Nanobody mutations against a gammaproteobacterial DUF2249 domain-containing protein

Target, the DUF2249 domain-containing protein: MEVSLDVSMLEPCEPLDRTLESVEQLKEGDYLLVIHRKEPLLLYPLLAQRGFCYRLRKGGPSVYQVLIWREQDAAAEAAVNKRLAGN

Starting nanobody, numbered sequentially along the chain: QVQLVESGGGLVQAGGSLRLSCAASGRTDGIIIMGWFRQAPGKEREFVAVVDVTSGETDYAHSVKGRFTISRDNAKNTVYLQMNSLKPEDTAVYYCAVLRPLGRSSQRLYWGQGTQVTVSS

Predicted structure:
């Protein structure tokens, strides 16, 4: 199931903290969709270190969508792949 | 198997400068991000700076913004950290880090051995 978090209007540093809090609460089969104003470069190494996978999708100028799920969660990965394939 | 070798650490007076280097070798194809983290005694390892290998975009910890500059030599798979206006609170072991793909959906963060930076007052 998609859990959504829009951090695009938050102050610097807050988007990272909010995102990390949200991924730690993900249930089996769920993925997080995070909406950022800027590409969140710092997020990616931190996700890898904590056992999360991600995919970046650009939504337009200043719209960056990051889909995040737990590594080895096959149901979540399938849901993300379906979400991205929505053509 | 990415091997990371840091150099350039040392002892410096407050207000001084150091330049750290990190050379990546081995499996260096597909590197996404290169960067620096640091760990002071009794504290957790913290982010310092990263650079996206493809776009060249950078990001910095708030505590170092304006004083530290990350850069990369594309031809050598080498990342640098120029540290200016050093303060005693910058004293730490500095670790090079590289993010690269592992399989289809996963990424892995690889670490160097670290280089000591000591800033005396």
């Amino acid at each position: 199931m998609e859990v959504s978090l829009d951090v695009s209007m938050l102050e610097p540093c807050e988007p990272l903290d909010r995102t990390l809090e949200s991924v730690e609460q993900l249930k089996e089969g769920d993925y997080l969709l995070v909406i950022h104003r800027k590409e969140p470069l710092l997020l990616y190494p931190l996700l890898a270190q904590r056992g999360f996978c991600y995919r970046l999708r650009k939504g337009g100028p200043s719209v960056y969508q990051v889909l995040i799920w737990r590594e080895q969660d096959a149901a979540a990965e399938a849901a993300v792949n379906k979400r991205l394939a929505g053509n | 198997q990415v091997q990371l070798v840091e150099s350039g650490g040392g002892l410096v007076q407050a207000g001084g400068s150091l330049r750290l280097s990190c050379a990546a070798s081995g499996r260096t194809d597909g590197i996404i991000i290169m960067g620096w983290f640091r760990q002071a005694p009794g504290k957790e390892r913290e982010f310092v700076a990263v650079v996206d290998v493809t776009s060249g975009e950078t990001d910095y910890a708030h505590s170092v913004k304006g004083r530290f500059t990350i850069s990369r030599d594309n031809a050598k798979n080498t990342v640098y950290l120029q540290m200016n206006s050093l303060k005693p609170e910058d004293t730490a072991v500095y670790y090079c880090a590289v993010l690269r793909p592992l399989g289809r959906s996963s990424q892995r963060l690889y670490w160097g051995q670290g280089t000591q930076v000591t800033v005396s007052s």

All structures and binding effects here are predictions from modelled interfaces, not measurements.

Trial 1. Our calculations indicate that mutating the binder's isoleucine 32 to valine and isoleucine 33 to leucine disfavors complex formation. In the parent, here the starting design, Ile33 of CDR1 rests against target Leu41 and Tyr44, while Ile32 only grazes target Tyr54. The variant cannot be placed reliably on the target. Both mutations are conservative, so side-chain shape may matter here, though their effects cannot be separated.

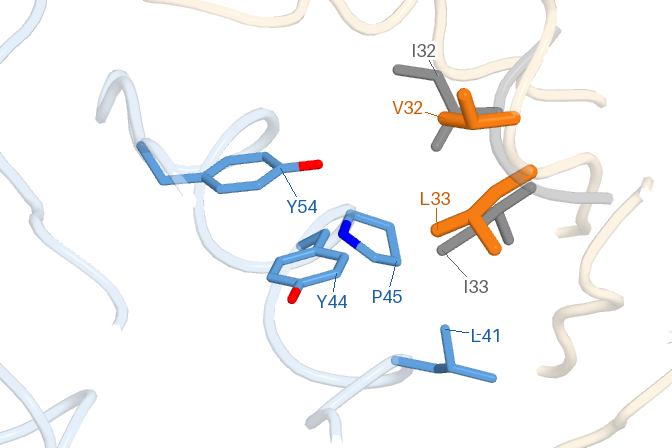
Binder isoleucine 32 to valine and isoleucine 33 to leucine with target Leu41, Tyr44, Pro45 and Tyr54, showing old side chains in gray, new ones in orange and target residues in blue. The close-ups each come from a single predicted structure, whose polar contacts are dashed; only those that persist from model to model count as bonds in the text.

Trial 2. If the binder's isoleucine 32 is changed to methionine, leucine 99 to tryptophan, serine 106 to asparagine and leucine 109 to isoleucine, it is predicted to bind much worse. The parent's CDR3 leucines lie against a target helix, Leu99 at Tyr44 and Pro45, and Leu109 at Pro45 and Gln49. Ile32 and Ser106 make only glancing contact. No dependable binding mode emerges, possibly because the leucines' replacements fit the helix poorly.

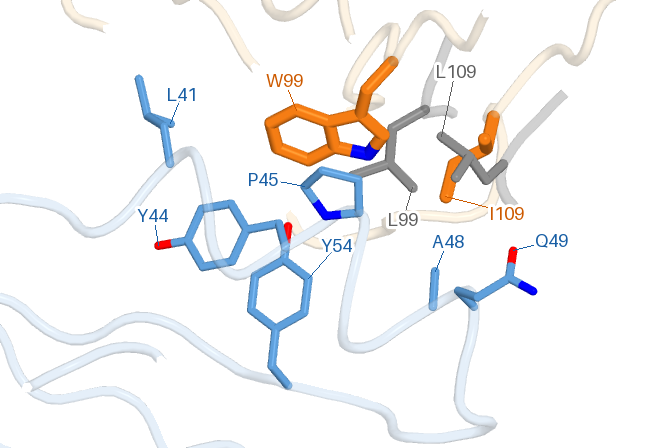
Binder leucine 99 to tryptophan and leucine 109 to isoleucine, with target Tyr44, Pro45, Ala48 and Gln49.

Trial 3. Taken on its own, mutating the binder's glutamine 107 to tyrosine appears in the model to disfavor binding strongly. Gln107 in CDR3 sits against Tyr54 on a target strand. An aromatic ring might seem a natural partner there, yet the variant has no well-defined placement, and the contacts do not show why. The starting design remains the parent.

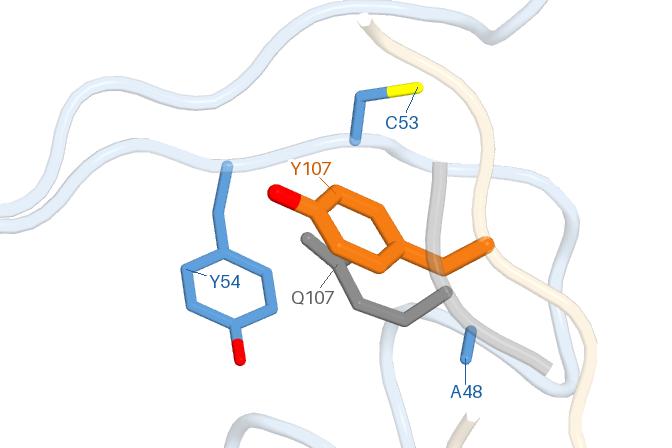
Binder glutamine 107 to tyrosine, with target Ala48, Cys53 and Tyr54.

Trial 4. Introducing serine 55 to threonine, serine 105 to glycine, serine 106 to arginine and glutamine 107 to tyrosine into the binder is predicted to raise binding greatly. Ser105's hydrogen bond to target Glu77 gives way to a main-chain hydrogen bond between Gly105 and target Tyr54, and the binder's unchanged Arg104 gains a salt bridge to Glu77. Arg106 lies against target Cys53, which Ser106 only brushed, and Tyr107 takes over the contact with Tyr54. Position 55 in CDR2 has no consistent contact before or after. Glycine's flexibility may let CDR3 settle along the target strand, but no mutation can be credited alone. Tyr107, unfavorable by itself in trial 3, evidently depends on its context. All four mutations pass into the new parent.

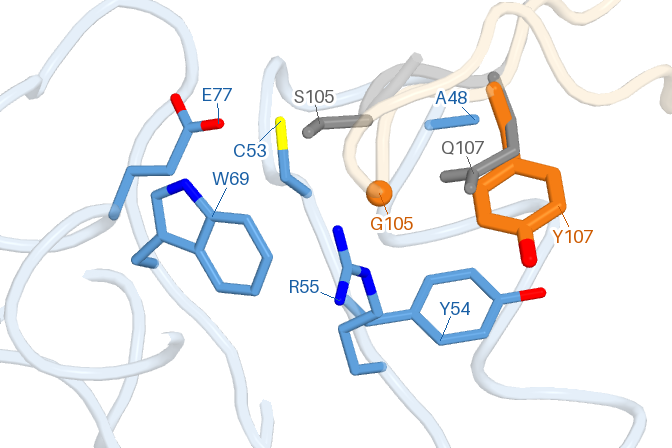
Binder serine 105 to glycine and glutamine 107 to tyrosine, with target Cys53, Tyr54, Arg55 and Glu77.

Trial 5. Carrying the mutation of leucine 109 to tryptophan, the binder is probably much weaker than the parent, according to the model. Leu109 rests on target Pro45, whereas the tryptophan variant finds no reliable position on the target. The bulky indole may not fit between CDR3 and the helix.

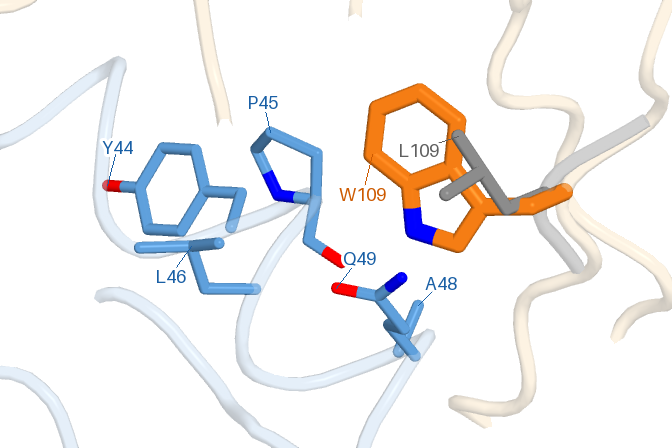
Binder leucine 109 to tryptophan, laid onto the parent's pose, with target Tyr44, Pro45, Ala48 and Gln49.

Trial 6. Our calculations indicate that mutating the binder's tyrosine 107 to valine disfavors complex formation. Valine keeps the contact with target Tyr54 and adds Ala48, while binder Arg104 and Leu109 gain packing against target Glu77 and Gln49, respectively. These additions do not compensate, perhaps because a small branched side chain offers Tyr54 less surface than a ring does.

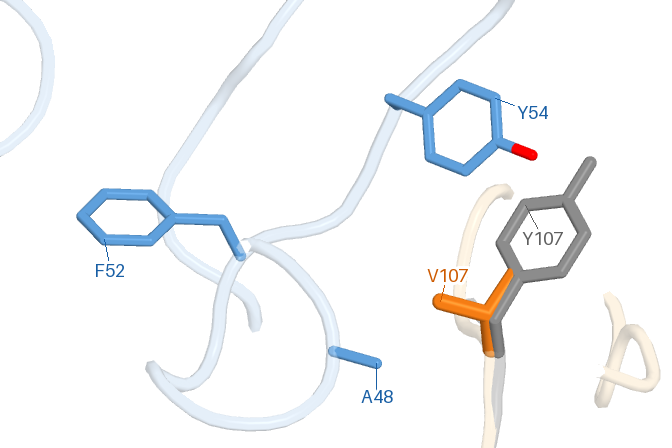
Binder tyrosine 107 to valine, with target Ala48, Phe52 and Tyr54.

Trial 7. If the binder's arginine 104 is changed to alanine, it is expected to bind the target worse. Arg104 forms a salt bridge with Glu77 on a target helix, whereas alanine only skims Glu77 and Trp69. Losing the charge pair is a plausible cause, since a methyl group has neither the reach nor the charge to replace it.

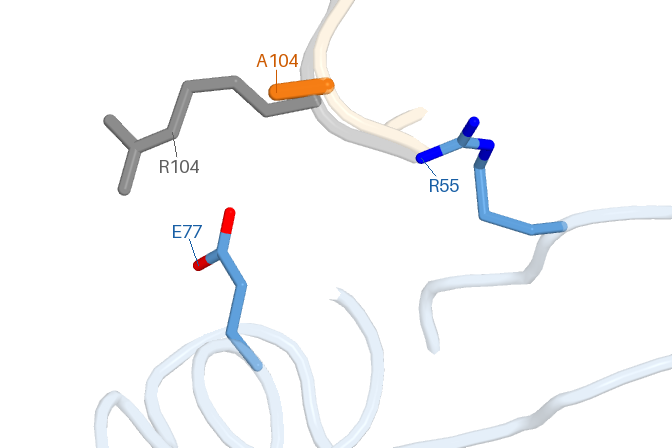
Binder arginine 104 to alanine, with target Arg55 and Glu77.

Trial 8. Taken together, the binder mutations isoleucine 32 to threonine and arginine 104 to proline appear roughly binding-neutral in the model. Thr32 loses the faint contact with target Tyr54, and Pro104 trades the salt bridge for light contact with target Arg55 and Glu77. The bridge is therefore not indispensable. Proline may compensate by stiffening the loop, or Thr32 may offset a loss, but the contacts do not say. Neither mutation is kept.

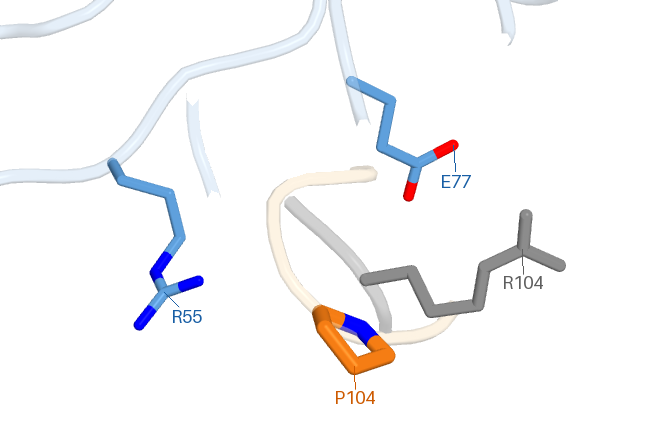
Binder arginine 104 to proline, with target Arg55 and Glu77.

Trial 9. Introducing leucine 99 to isoleucine and tyrosine 107 to tryptophan into the binder is predicted to lower binding sharply. In the parent, Leu99 covers target Tyr44 and Pro45, and Tyr107 meets target Tyr54. The variant's placement is uncertain. Branching closer to the backbone at 99, a larger ring at 107, or both could spoil the fit.

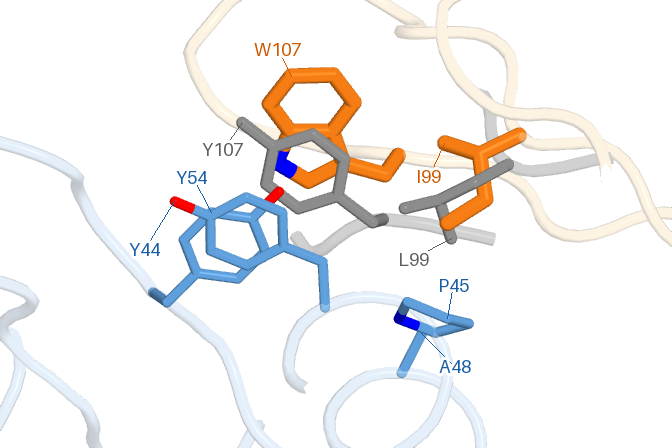
Binder leucine 99 to isoleucine and tyrosine 107 to tryptophan, laid onto the parent's pose, with target Tyr44, Pro45, Ala48 and Tyr54.

Trial 10. Carrying the mutation of aspartate 52 to serine, the binder is probably stronger than the parent, by our calculations. Asp52 in CDR2 touches target Leu41 but holds its negative charge close to Glu39 on a target loop. Serine keeps the Leu41 contact without that charge, which likely relieves repulsion while adding no bulk. Ser52 is carried forward in the new parent.

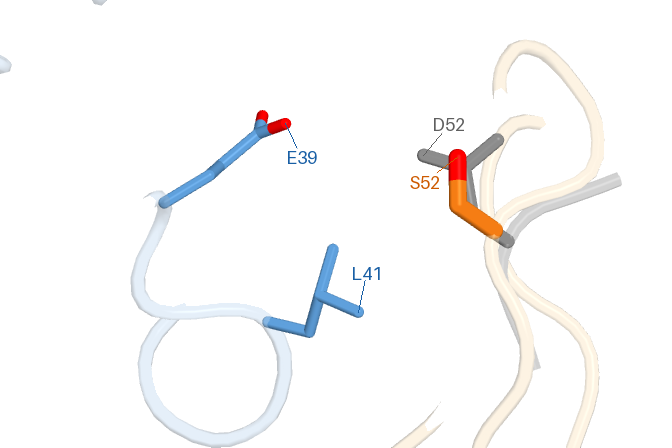
Binder aspartate 52 to serine, with target Glu39 and Leu41.

Trial 11. Our calculations indicate that mutating the binder's arginine 104 to serine and tyrosine 107 to arginine disfavors complex formation. Ser104 gives up the salt bridge and only brushes target Cys53, Trp69 and Glu77. Arg107 still lies against target Tyr54 and adds hydrogen bonding to its backbone and side chain. The new bonds apparently fail to repay the loss of the charge pair, the ring, or both.

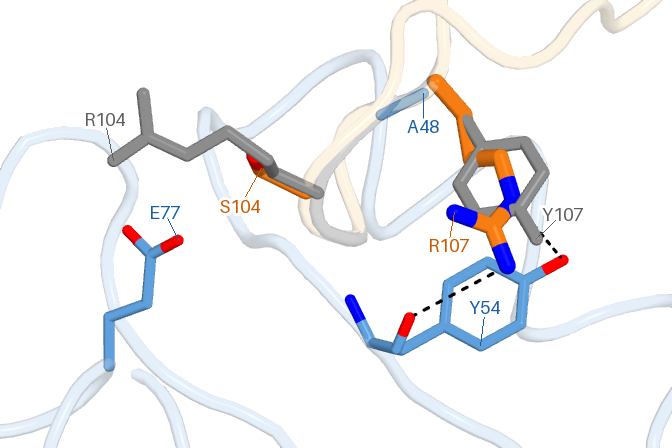
Binder arginine 104 to serine and tyrosine 107 to arginine, with target Ala48, Tyr54 and Glu77.

Trial 12. If the binder's tyrosine 107 is changed to proline, it is predicted to bind worse. Like valine, proline touches target Ala48 as well as Tyr54. The similar outcome suggests that a compact nonpolar residue cannot stand in for tyrosine's broad ring in this version of the loop.

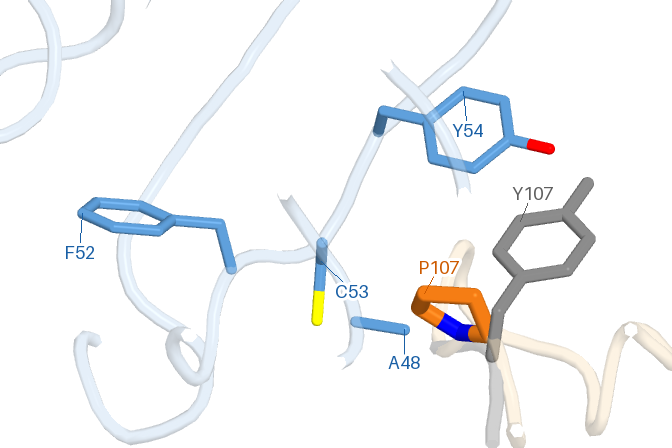
Binder tyrosine 107 to proline, with target Ala48, Phe52, Cys53 and Tyr54.

Trial 13. Taken as a set, the binder mutations isoleucine 32 to serine, leucine 99 to phenylalanine, glycine 105 to serine and tyrosine 107 to phenylalanine appear in the model to disfavor binding strongly. They alter Leu99, which lies against target Tyr44, and the residues meeting target Tyr54: Ile32 faintly, Gly105 through its backbone and Tyr107 through its side chain. No trustworthy complex results. Restoring a side chain at 105 could disturb the backbone pairing, but any of the mutations may contribute.

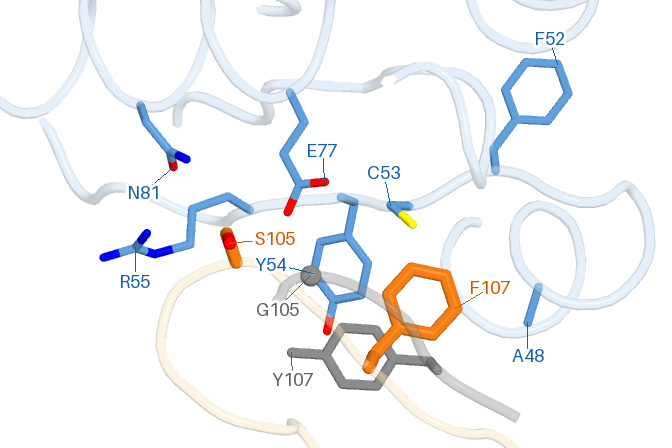
Binder glycine 105 to serine and tyrosine 107 to phenylalanine, with target Cys53, Tyr54, Arg55 and Glu77.

Trial 14. Introducing serine 52 to threonine and arginine 104 to phenylalanine into the binder is expected to lower binding greatly. The parent's Ser52 touches target Leu41 and its Arg104 pairs with target Glu77, but the variant has no settled binding mode. Phenylalanine cannot form that salt bridge, and threonine's extra methyl may crowd Leu41. The trial does not distinguish these possibilities.

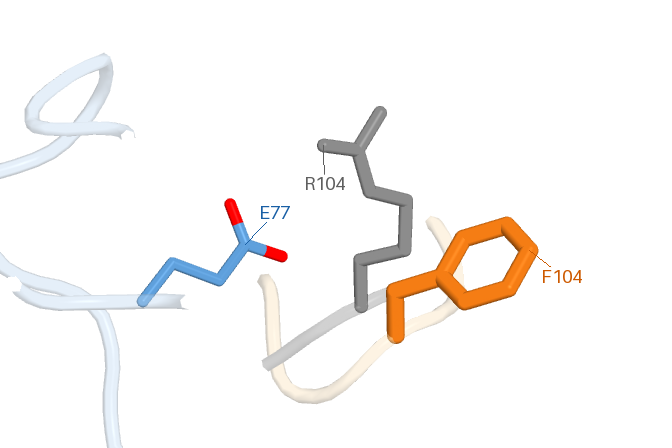
Binder arginine 104 to phenylalanine, with target Glu77.

Trial 15. Carrying isoleucine 32 to threonine and valine 50 to isoleucine, the binder is predicted to be stronger than the parent. Val50 in CDR2 contacts target Leu41, and the slightly longer isoleucine also reaches Pro45. Thr32 again drops the marginal contact with target Tyr54. Fuller nonpolar packing against the helix is a plausible explanation, although neither mutation is tested alone. Both enter the new parent.

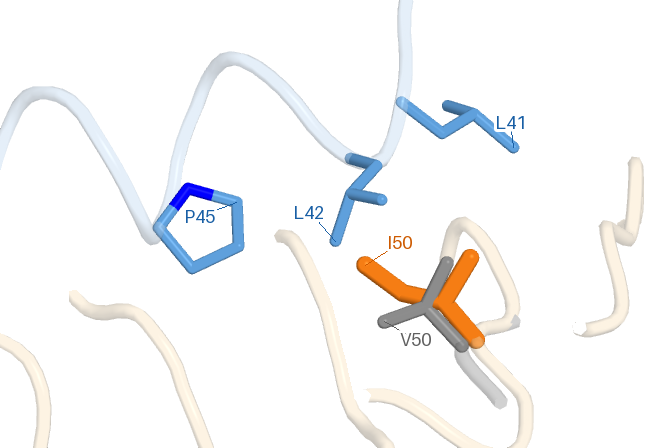
Binder valine 50 to isoleucine, with target Leu41, Leu42 and Pro45.

Trial 16. Our calculations indicate that mutating the binder's serine 52 to phenylalanine strongly disfavors complex formation. Serine fits beside target Leu41, while the phenylalanine variant cannot be positioned with any certainty. Both residues are uncharged, so the likely problem is too little room for a ring.

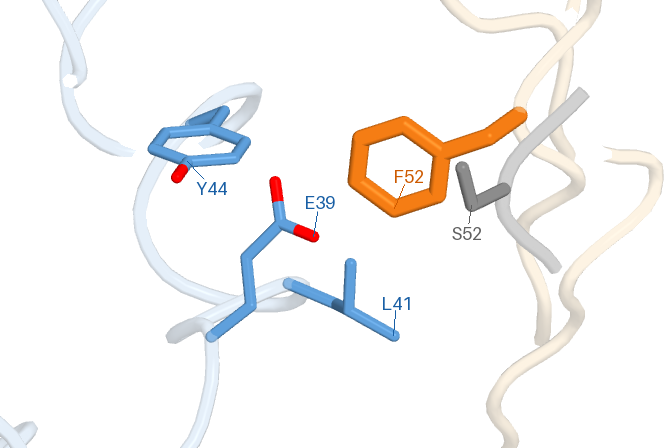
Binder serine 52 to phenylalanine, with target Glu39, Leu41 and Tyr44.

Trial 17. If the binder's isoleucine 50 is changed to methionine and threonine 55 to arginine, it is predicted to bind worse. Met50 retains the contacts with target Leu41 and Pro45 and adds Leu42. Arg55 forms a salt bridge with target Glu39, which Thr55 only grazes. These gains do not explain the result, though immobilizing long, flexible side chains may carry a cost. Neither mutation is kept.

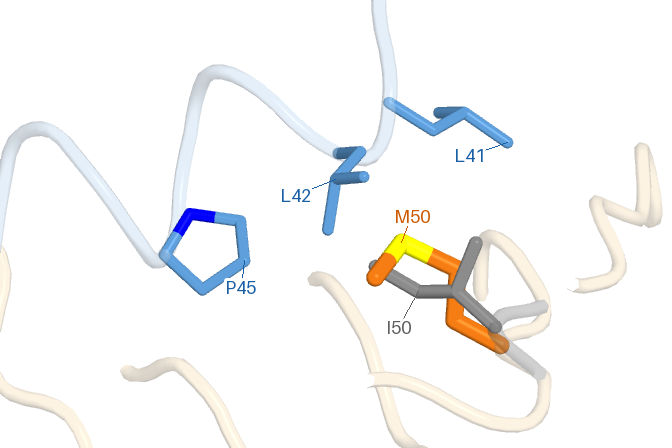
Binder isoleucine 50 to methionine, with target Leu41, Leu42 and Pro45.

The best design comes from trial 15 and combines Thr32, Ile50, Ser52, Thr55, Gly105, Arg106 and Tyr107. It is predicted to bind far better than the starting nanobody, with a confidently modelled interface.

Final sequence: QVQLVESGGGLVQAGGSLRLSCAASGRTDGITIMGWFRQAPGKEREFVAIVSVTTGETDYAHSVKGRFTISRDNAKNTVYLQMNSLKPEDTAVYYCAVLRPLGRGRYRLYWGQGTQVTVSS

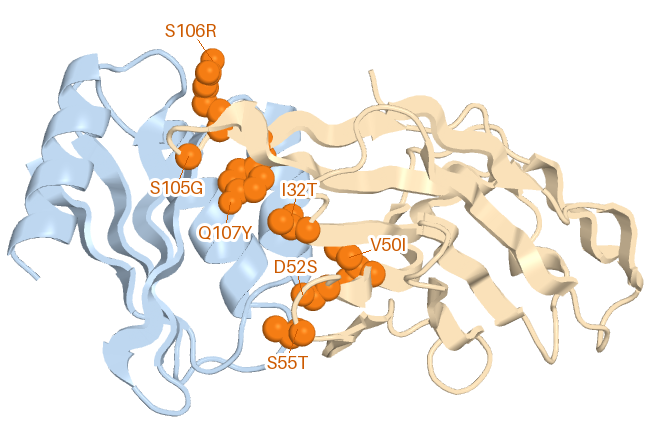
The final complex, with the target in pale blue, the binder in pale orange and side chains that differ from the start as orange spheres.

The predictions favor a binder that covers the target helix from Leu41 to Gln49 with closely fitted hydrophobic side chains. Binder Ile33 and Ile50 meet target Leu41, framework Phe37 and Phe47 meet Leu42, and Leu99 and Leu109 flank Pro45. Every variant that changes position 33, 99 or 109 fares worse in the model, though only tryptophan at 109 is tested alone. At binder position 52, near target Glu39, the preference is for a small, uncharged residue over an acid or a bulky ring. Binder Glu57 also lies near Glu39 and remains untested.

Along the target's Cys53 and Tyr54 strand, the predictions favor a cooperating set of CDR3 residues: Gly105 bonding to the Tyr54 backbone, Arg106 against Cys53 and Glu71, and Tyr107 against the Tyr54 side chain. Arginine at 104 suits target Glu77 better than alanine does, although proline is tolerated alongside Thr32. The modelled results argue against shrinking Tyr107, introducing it without its accompanying mutations, or assuming that an extra contact or salt bridge means tighter binding.